A histidine sits in the middle of this site, with phenylalanine, isoleucine and tyrosine side chains from the binder gathered around it. It belongs to a RES domain-containing protein from Micrococcaceae, and the binder facing it is a helical minibinder of 94 residues. Every structure and every change in binding described here comes from a computational model that assesses predicted interfaces, not from measurement.

Target sequence: MLDSDDVVRAWNRAGNPTPNERLCRYAQALAADYPIGRYHALDDDQEDCAILALYRVDRPHATFADLHQAPPLALSSYHQLLHDLAREGLGPLSPAATSH

Starting binder: SEEEKRKELIEDVEFRIKRGKKLLEKIKKNLPEDKELIEQAEKAIEKLEKILEAAKKGEDLEKLEKEFKIIFKALIDVKYEYNEKVREKRKREQ

A model of the two together, with the target as the first chain:
């Protein structure tokens, strides 16, 4: 599970001055609900699971049925968030990003 | 470094081309009558392939990142439009 220090370090590497608490919750949701796999290795179902995990930060009781009925514009934002988190090494991506 | 950012962009674009082609195959199989949706997917994939080629040739990363985000969004929009239309089609058949 990601902690606050890991999020801050990744956010600072991206040039951001301070992560907000909501961004930390998105990153933690991915780590808790989708702990294995790599972004570029995700299949369609695995990506949908990651999107649902992010969506549940904002809508805690959402199901896949709710996700598939949501407006496409809103869902595109979560896909861009997943992409951004993956680039910063904050999601359920390669273990090398968390290696010591 | 710019070299690392270029590699990341190339990998992201390659991933989205792969996923876009699978989506296009699903659309052609399950919604062959929807010529507009098929064309949207085909054009998005073609644009991604041009971005990939430009990235490998060393063109400006900032410009290519902006173009990639636009096309990435377009493909995600096609994905969810496809899902909605398949669900509606199956509902009518029931």
């Amino acid at each position: 599970m990601l902690d606050s220090d890991d999020v801050v370090r990744a956010w600072n590497r991206a040039g951001n001055p301070t992560p907000n608490e909501r961004l930390c919750r998105y990153a933690q949701a991915l780590a808790a609900d989708y702990p294995i796999g790599r972004y570029h290795a995700l299949d369609d179902d695995q990506e949908d699971c990651a999107i649902l995990a992010l969506y549940r930060v904002d809508r805690p009781h959402a199901t896949f049925a709710d996700l598939h009925q949501a407006p496409p514009l809103a869902l595109s934002s979560y896909h861009q968030l997943l992409h951004d988190l993956a680039r910063e090494g904050l999601g359920p991506l390669s273990p090398a990003a968390t290696s010591h | 470094s710019e070299e690392e950012k270029r590699k990341e962009l190339i990998e992201d674009v390659e991933f989205r081309i792969k996923r876009g082609k699978k989506l296009l195959e699903k659309i052609k199989k399950n919604l062959p009558e929807d010529k507009e949706l098929i064309e949207q997917a085909e054009k998005a994939i073609e644009k991604l392939e041009k971005i990939l080629e430009a990235a490998k040739k060393g063109e400006d990363l900032e410009k290519l990142e902006k173009e990639f985000k636009i096309i990435f969004k377009a493909l995600i929009d096609v994905k969810y439009e496809y899902n909605e239309k398949v669900r509606e089609k199956r509902k009518r058949e029931q």

That histidine is the target's His79, and the binder's third helix covers it along with target Pro72, Leu75 and Ser76. The binder's first helix lies against target Tyr39 and His40, with the target's acidic Asp44, Glu47 and Asp48 to one side and its Arg87 to the other. Mutations always refer to the binder. Each trial is compared with the reference, the best design up to that point.

## Trial 1: Phe15Tyr and Tyr80His

Binder Phe15 rests against target Tyr39 and His40, while binder Tyr80 lies on target Pro72, Leu75 and His79 and hydrogen-bonds to that histidine. With these mutations, predicted binding is far weaker, and the model cannot place the binder reliably. Keeping both side chains aromatic is apparently not enough, though either change could be responsible.

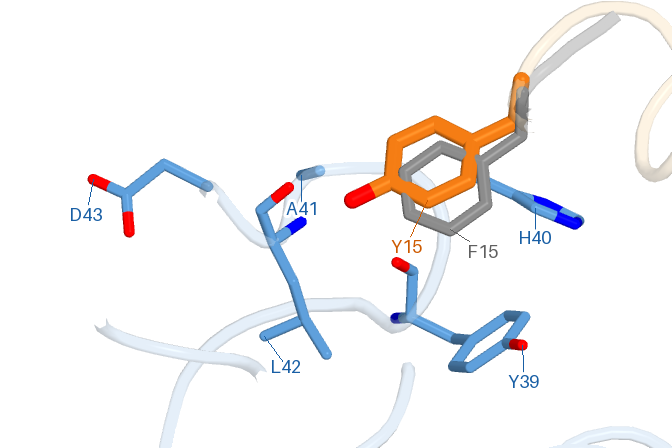
Phe15Tyr laid onto the reference pose, with the old side chain gray, the new one orange, and target Tyr39, His40 and Leu42 blue. Each close-up shows one of several predicted models, with close polar atoms joined by dashes; some don't hold up in repeat predictions, and the text doesn't count them.

## Trial 2: Glu8Gln and Tyr80Phe

Binder Glu8, which only grazes target Arg87, loses its charge, and binder Tyr80 loses its hydroxyl. The result is a large predicted loss, with no dependable pose. The missing hydrogen bond to target His79 is a plausible cause, but the pair does not isolate it.

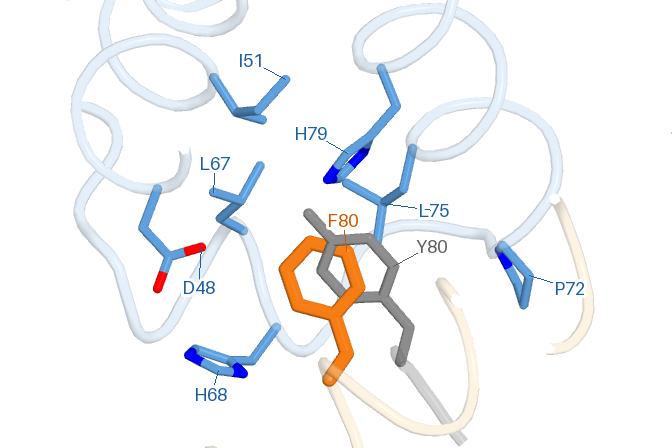
Tyr80Phe beside target Pro72, Leu75 and His79.

## Trial 3: Phe15Trp and Phe72Trp

Tryptophan replaces binder Phe15, on target Tyr39 and His40, and binder Phe72, on target His79, Gln80 and His83. This variant ranks far worse. Its placement is uncertain, perhaps because at least one of the larger rings does not fit where a phenyl ring does.

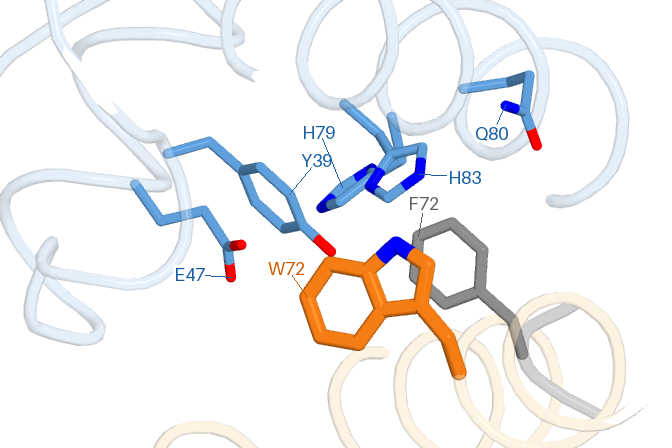
Phe72Trp beside target His79, Gln80 and His83.

## Trial 4: Tyr80Gln

A flexible amide takes the place of the binder ring that covers target Pro72, Leu75 and His79. This mutation alone makes a far poorer predicted binder, for which no convincing complex forms. Glutamine can hydrogen-bond but lacks tyrosine's reach and flat surface, suggesting that the position needs a polar group held out on a large ring.

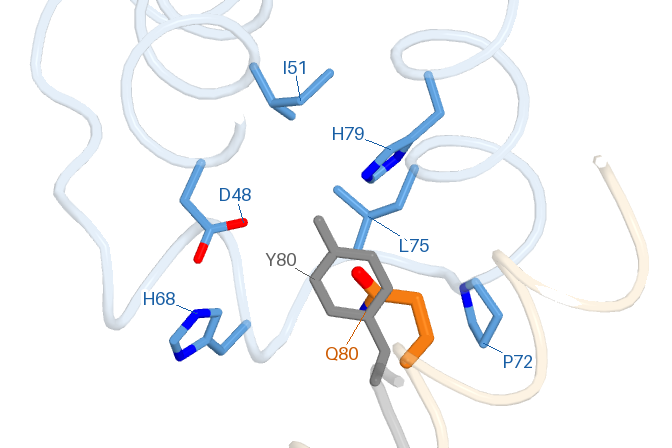
Tyr80Gln near target His68, Pro72, Leu75 and His79.

## Trial 5: Arg19Lys

Binder Arg19 forms salt bridges with target Asp44 and Glu47, leans on Asp43 and Asp44, and hydrogen-bonds to the backbone of Leu42. The lysine variant is predicted to bind more tightly and becomes the reference. Lys19 keeps the salt bridges and the backbone bond, and also bonds to the backbone of target Asp43. Its compact ammonium group probably fits this loop better than the broad guanidinium does.

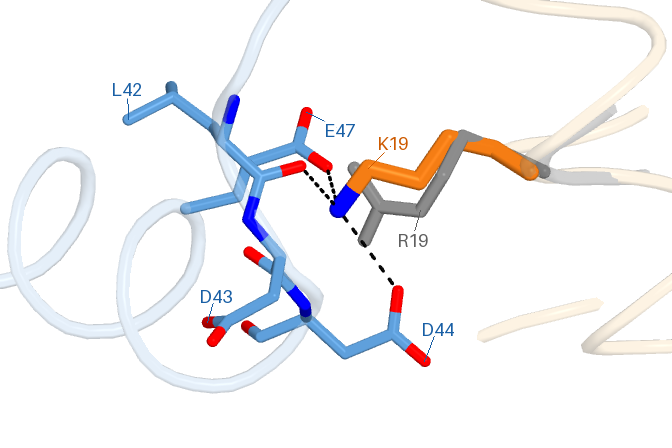
Arg19Lys with target Leu42, Asp43, Asp44 and Glu47.

## Trial 6: Glu8Trp and Glu84Arg

Binder Glu8 has only a glancing contact with target Arg87, and binder Glu84 has no lasting partner. Replacing them brings a large predicted gain, and both mutations are carried forward.

Trp8 spreads over target Tyr39, His40, Ala86, Arg87 and Pro95, whereas Arg84 just brushes target Pro72. Binder Glu11 settles against target His40, although binder Asp12 and Glu65 lose their salt bridges to target Arg87. Surface buried by the indole may explain the gain, but so may a more positive charge facing an acidic target.

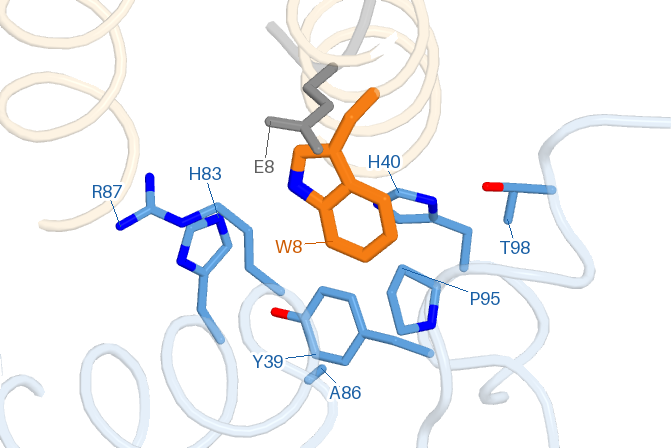
Glu8Trp among target Tyr39, His40, Ala86, Arg87 and Pro95.

## Trial 7: Lys79His and Arg84Ile

Binder Lys79 pairs with target Asp48, and binder Arg84 sits at the edge of target Pro72. Predicted binding is far weaker after these mutations, and the pose is unresolved. Histidine is shorter than lysine and mostly neutral, so it probably cannot keep the salt bridge, while isoleucine removes further positive charge.

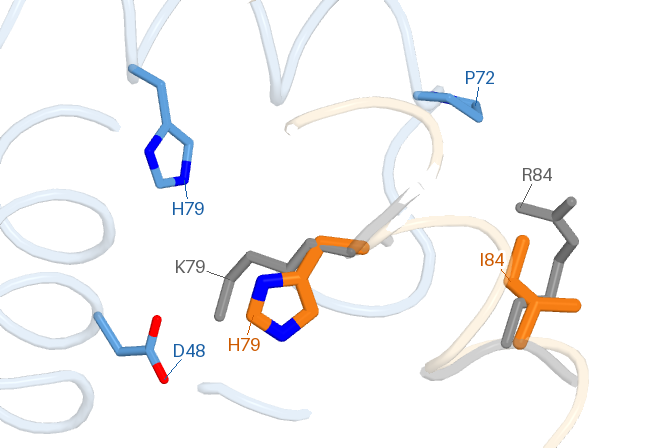
Lys79His and Arg84Ile laid onto the reference pose, with target Asp48, Pro72 and His79.

## Trial 8: Lys26Ser and Ile76Thr

Binder Lys26 makes a salt bridge with target Asp44, and binder Ile76 presses against target Ser76 and His79. With small polar residues in their places, the design ranks far worse. No trustworthy structure emerges, but lost charge pairing and reduced nonpolar contact are both reasonable explanations.

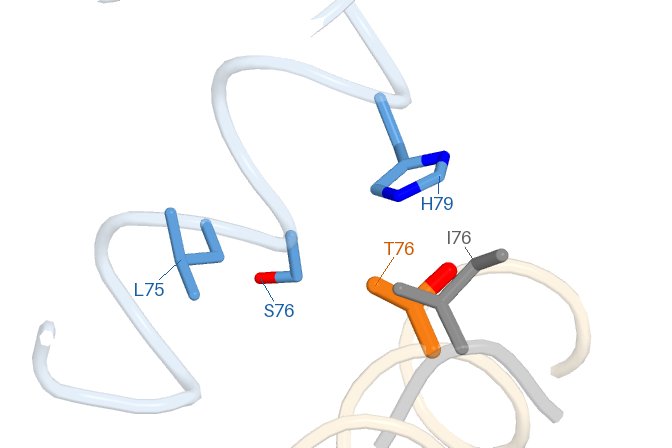
Ile76Thr facing target Leu75, Ser76 and His79.

## Trial 9: Glu11Ser and Lys69Asn

Binder Glu11 touches target His40 and hydrogen-bonds to target Thr98, while binder Lys69 scarcely reaches target Gln80. Shortening both gives a large predicted loss. The binder shifts, leaving Ser11 in faint contact with His40 and Asn69 still marginal at Gln80. The glutamate may help hold the first helix in place, though its role is not tested separately.

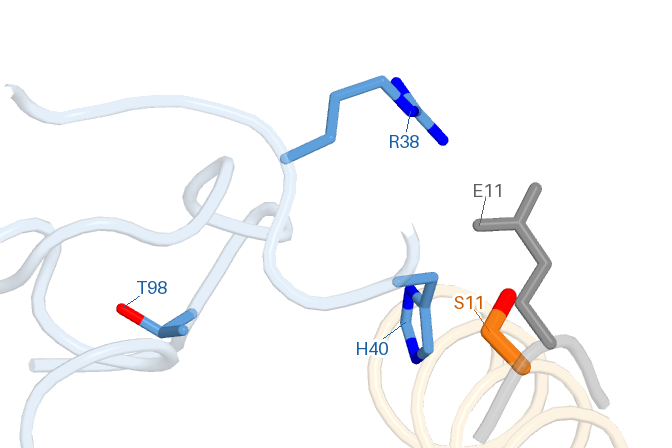
Glu11Ser near target Arg38, His40 and Thr98.

## Trial 10: Phe15Asn and Phe72Leu

In the reference, binder Phe15 covers target Tyr39, His40 and Leu42, and binder Phe72 covers target His79, Gln80 and His83. The variant is predicted to bind far more weakly.

Asn15 hydrogen-bonds to the backbone of target His40, and Leu72 retains only target His83. Binder Glu65 and Phe68 gain contacts, while binder Trp8, Asp12 and Lys19 lose some. The new interactions seem a poor exchange for the packing that the phenyl rings supply.

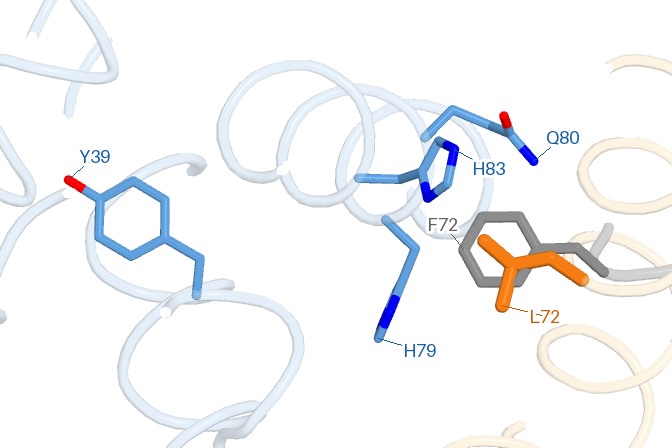
Phe72Leu with target Tyr39, His79, Gln80 and His83.

## Trial 11: Lys7Leu and Ile76Tyr

Binder Lys7 skims target Thr98 and Ser99, whereas binder Ile76 sits centrally on target Ser76 and His79. The mutations yield a far poorer predicted binder with no settled pose. Crowding by tyrosine is a likely cause if position 76 depends on isoleucine's shape, but Lys7Leu may contribute.

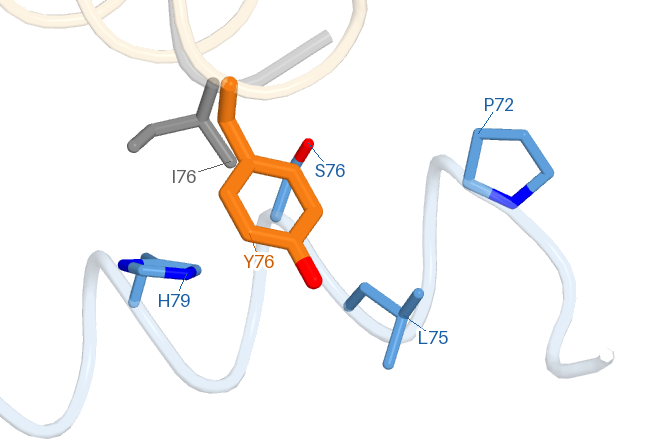
Ile76Tyr beside target Pro72, Leu75, Ser76 and His79.

## Trial 12: Glu11Ala and Arg16Asp

Binder Glu11 contacts target His40 and Thr98, and binder Arg16 hydrogen-bonds to target Tyr39 and pairs with target Glu47. The predicted loss is large. Ala11 still rests on His40, but Asp16 only grazes target His83, and binder Lys19 loses its bonds to the target backbone. Reversing the charge near Glu47 probably turns attraction into repulsion and unsettles the neighboring contacts.

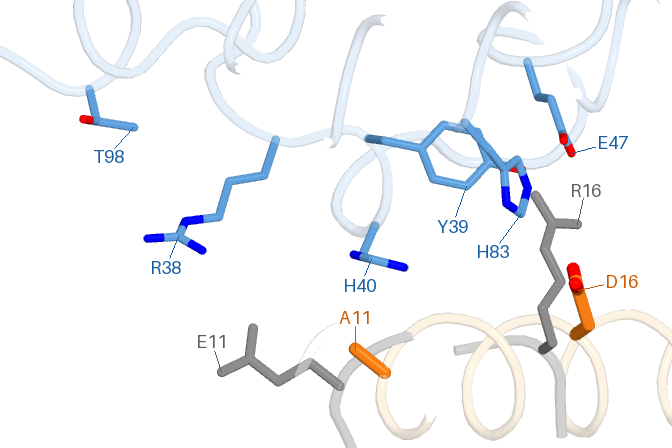
Glu11Ala and Arg16Asp with target Tyr39, His40, Glu47, His83 and Thr98.

## Trial 13: Lys73Glu and Lys79Ser

Binder Lys73 lightly touches target Leu73, Ser76 and Gln80, and binder Lys79 bridges to target Asp48. This variant ranks far worse and cannot be positioned with confidence. As in trial 7, a partner for Asp48 is removed, and the added negative charge may also suit this acidic target poorly.

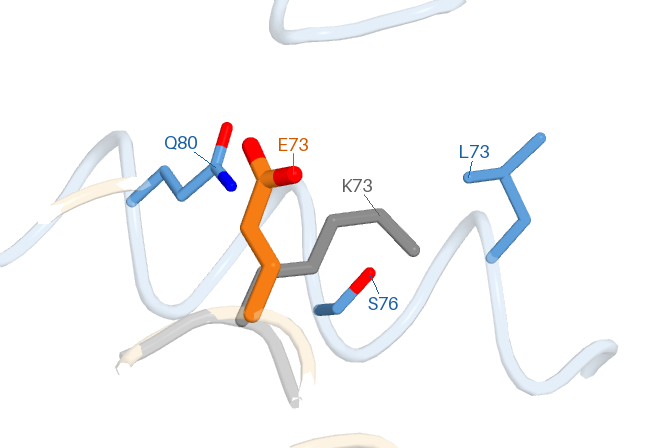
Lys73Glu laid onto the reference pose, with target Leu73, Ser76 and Gln80.

## Trial 14: Arg16Trp and Phe72Gly

Binder Arg16 engages target Tyr39 and Glu47, and binder Phe72 lies across target His79, Gln80 and His83. Predicted binding becomes far weaker, with no reliable complex to inspect. Tryptophan cannot form a salt bridge, and glycine both removes the ring and tends to destabilize helices, so either could account for the loss.

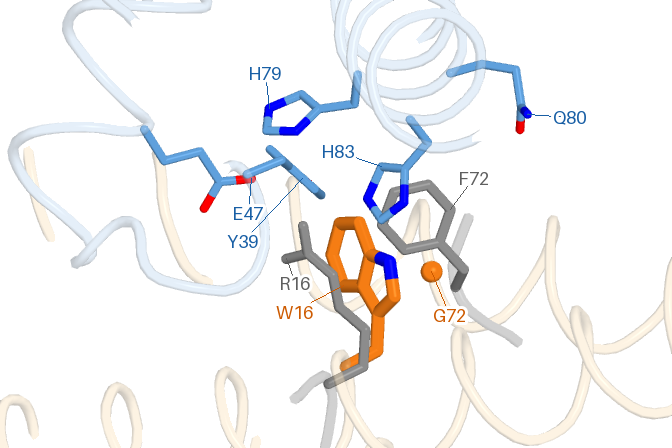
Arg16Trp and Phe72Gly with target Tyr39, Glu47, His79, Gln80 and His83.

## Trial 15: Trp8Asp and Asn83Lys

Binder Trp8 covers the patch around target His40, Arg87 and Pro95, while binder Asn83 makes no persistent contact. The variant is a better predicted binder, and both mutations enter the reference.

Asp8 forms a salt bridge with target Arg87, as binder Glu11 and Asp12 now do, though it also lies near the like charge of target Glu88. Lys83 pairs with target Asp48 and rests on target His68. Some packing is lost elsewhere, including that of binder Phe72 on target Gln80. The added charge pairing appears to outweigh these costs, but neither mutation can be credited alone.

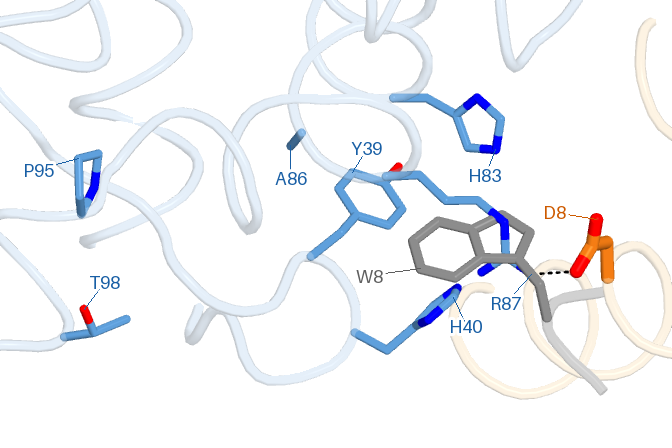
Trp8Asp near target Tyr39, His40, Arg87 and Pro95.

## Trial 16: Arg16Lys and Ile76Leu

Binder Arg16, bonded to target Tyr39 and Glu47, keeps its charge, and binder Ile76, on target Leu75, Ser76 and His79, keeps its size. The outcome is a large predicted loss, and the model finds no secure pose. Exact geometry seems to matter at one or both positions, whether arginine's reach or isoleucine's branching.

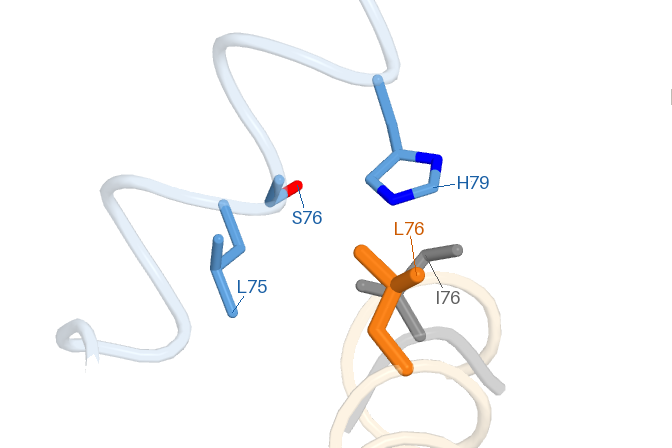
Ile76Leu facing target Leu75, Ser76 and His79.

## Trial 17: Asp12Glu and Arg87Tyr

Binder Asp12 hydrogen-bonds to target His40 and His83 and pairs with target Arg87. The binder's own Arg87 touches target Ala65 and hydrogen-bonds to target His68. The mutated design is predicted to bind far more weakly, and its orientation is uncertain. An extra methylene may push the carboxylate out of its network, although the tyrosine could also be at fault.

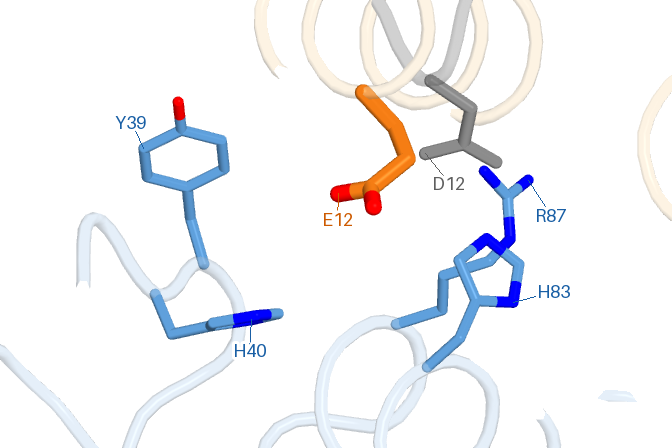
Asp12Glu among target Tyr39, His40, His83 and Arg87.

## Trial 18: Lys73Gln and Arg87Met

Binder Lys73 just reaches target Ser76, and binder Arg87 contacts target Ala65 and His68. The variant ranks worse, so the reference stands. Gln73 gains a hydrogen bond to Ser76, while Met87 stays on Ala65 but loses the bond to His68. That loss, or the reduced positive charge, may outweigh the new bond.

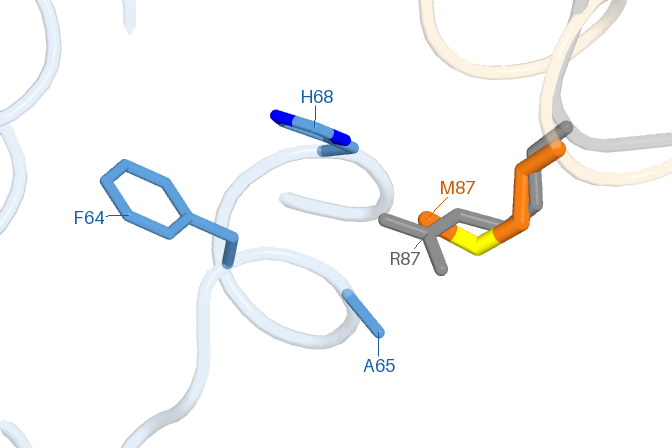
Arg87Met beside target Phe64, Ala65 and His68.

## What the predictions favor

The best design is that of trial 15, which ranks far better than the start and differs from it by Glu8Asp, Arg19Lys, Asn83Lys and Glu84Arg. Its interface is modelled with confidence, and binder Arg84 now hydrogen-bonds to the backbone of target His68.

Final binder: SEEEKRKDLIEDVEFRIKKGKKLLEKIKKNLPEDKELIEQAEKAIEKLEKILEAAKKGEDLEKLEKEFKIIFKALIDVKYEYKRKVREKRKREQ

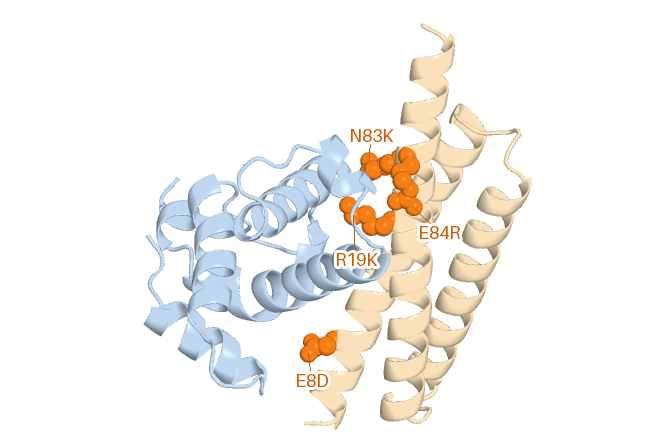
The final complex, with the target pale blue, the binder pale orange and the side chains that differ from the start as orange spheres.

At the center, the predictions favor binder Phe72, Ile76 and Tyr80 around target His79, and binder Phe15 on target Tyr39 and His40. The evidence is clearest for Tyr80, since the others change only in pairs.

Around this core, they favor complementary charge. Binder Arg16, Lys19, Lys26, Lys79 and Lys83 meet target Asp44, Glu47 and Asp48, with lysine preferred to arginine at position 19. Binder Asp8, Glu11 and Asp12 surround target Arg87, although tryptophan at position 8 also features in a large predicted gain. Binder Arg84 and Arg87 supply hydrogen bonds at target His68.

The changes to avoid are resizing the core side chains, stripping positive charge from opposite the acidic patch, and assuming that a similar residue is a safe substitute, since even conservative mutations at binder positions 12, 15, 16, 76 and 80 appear in far poorer predicted binders.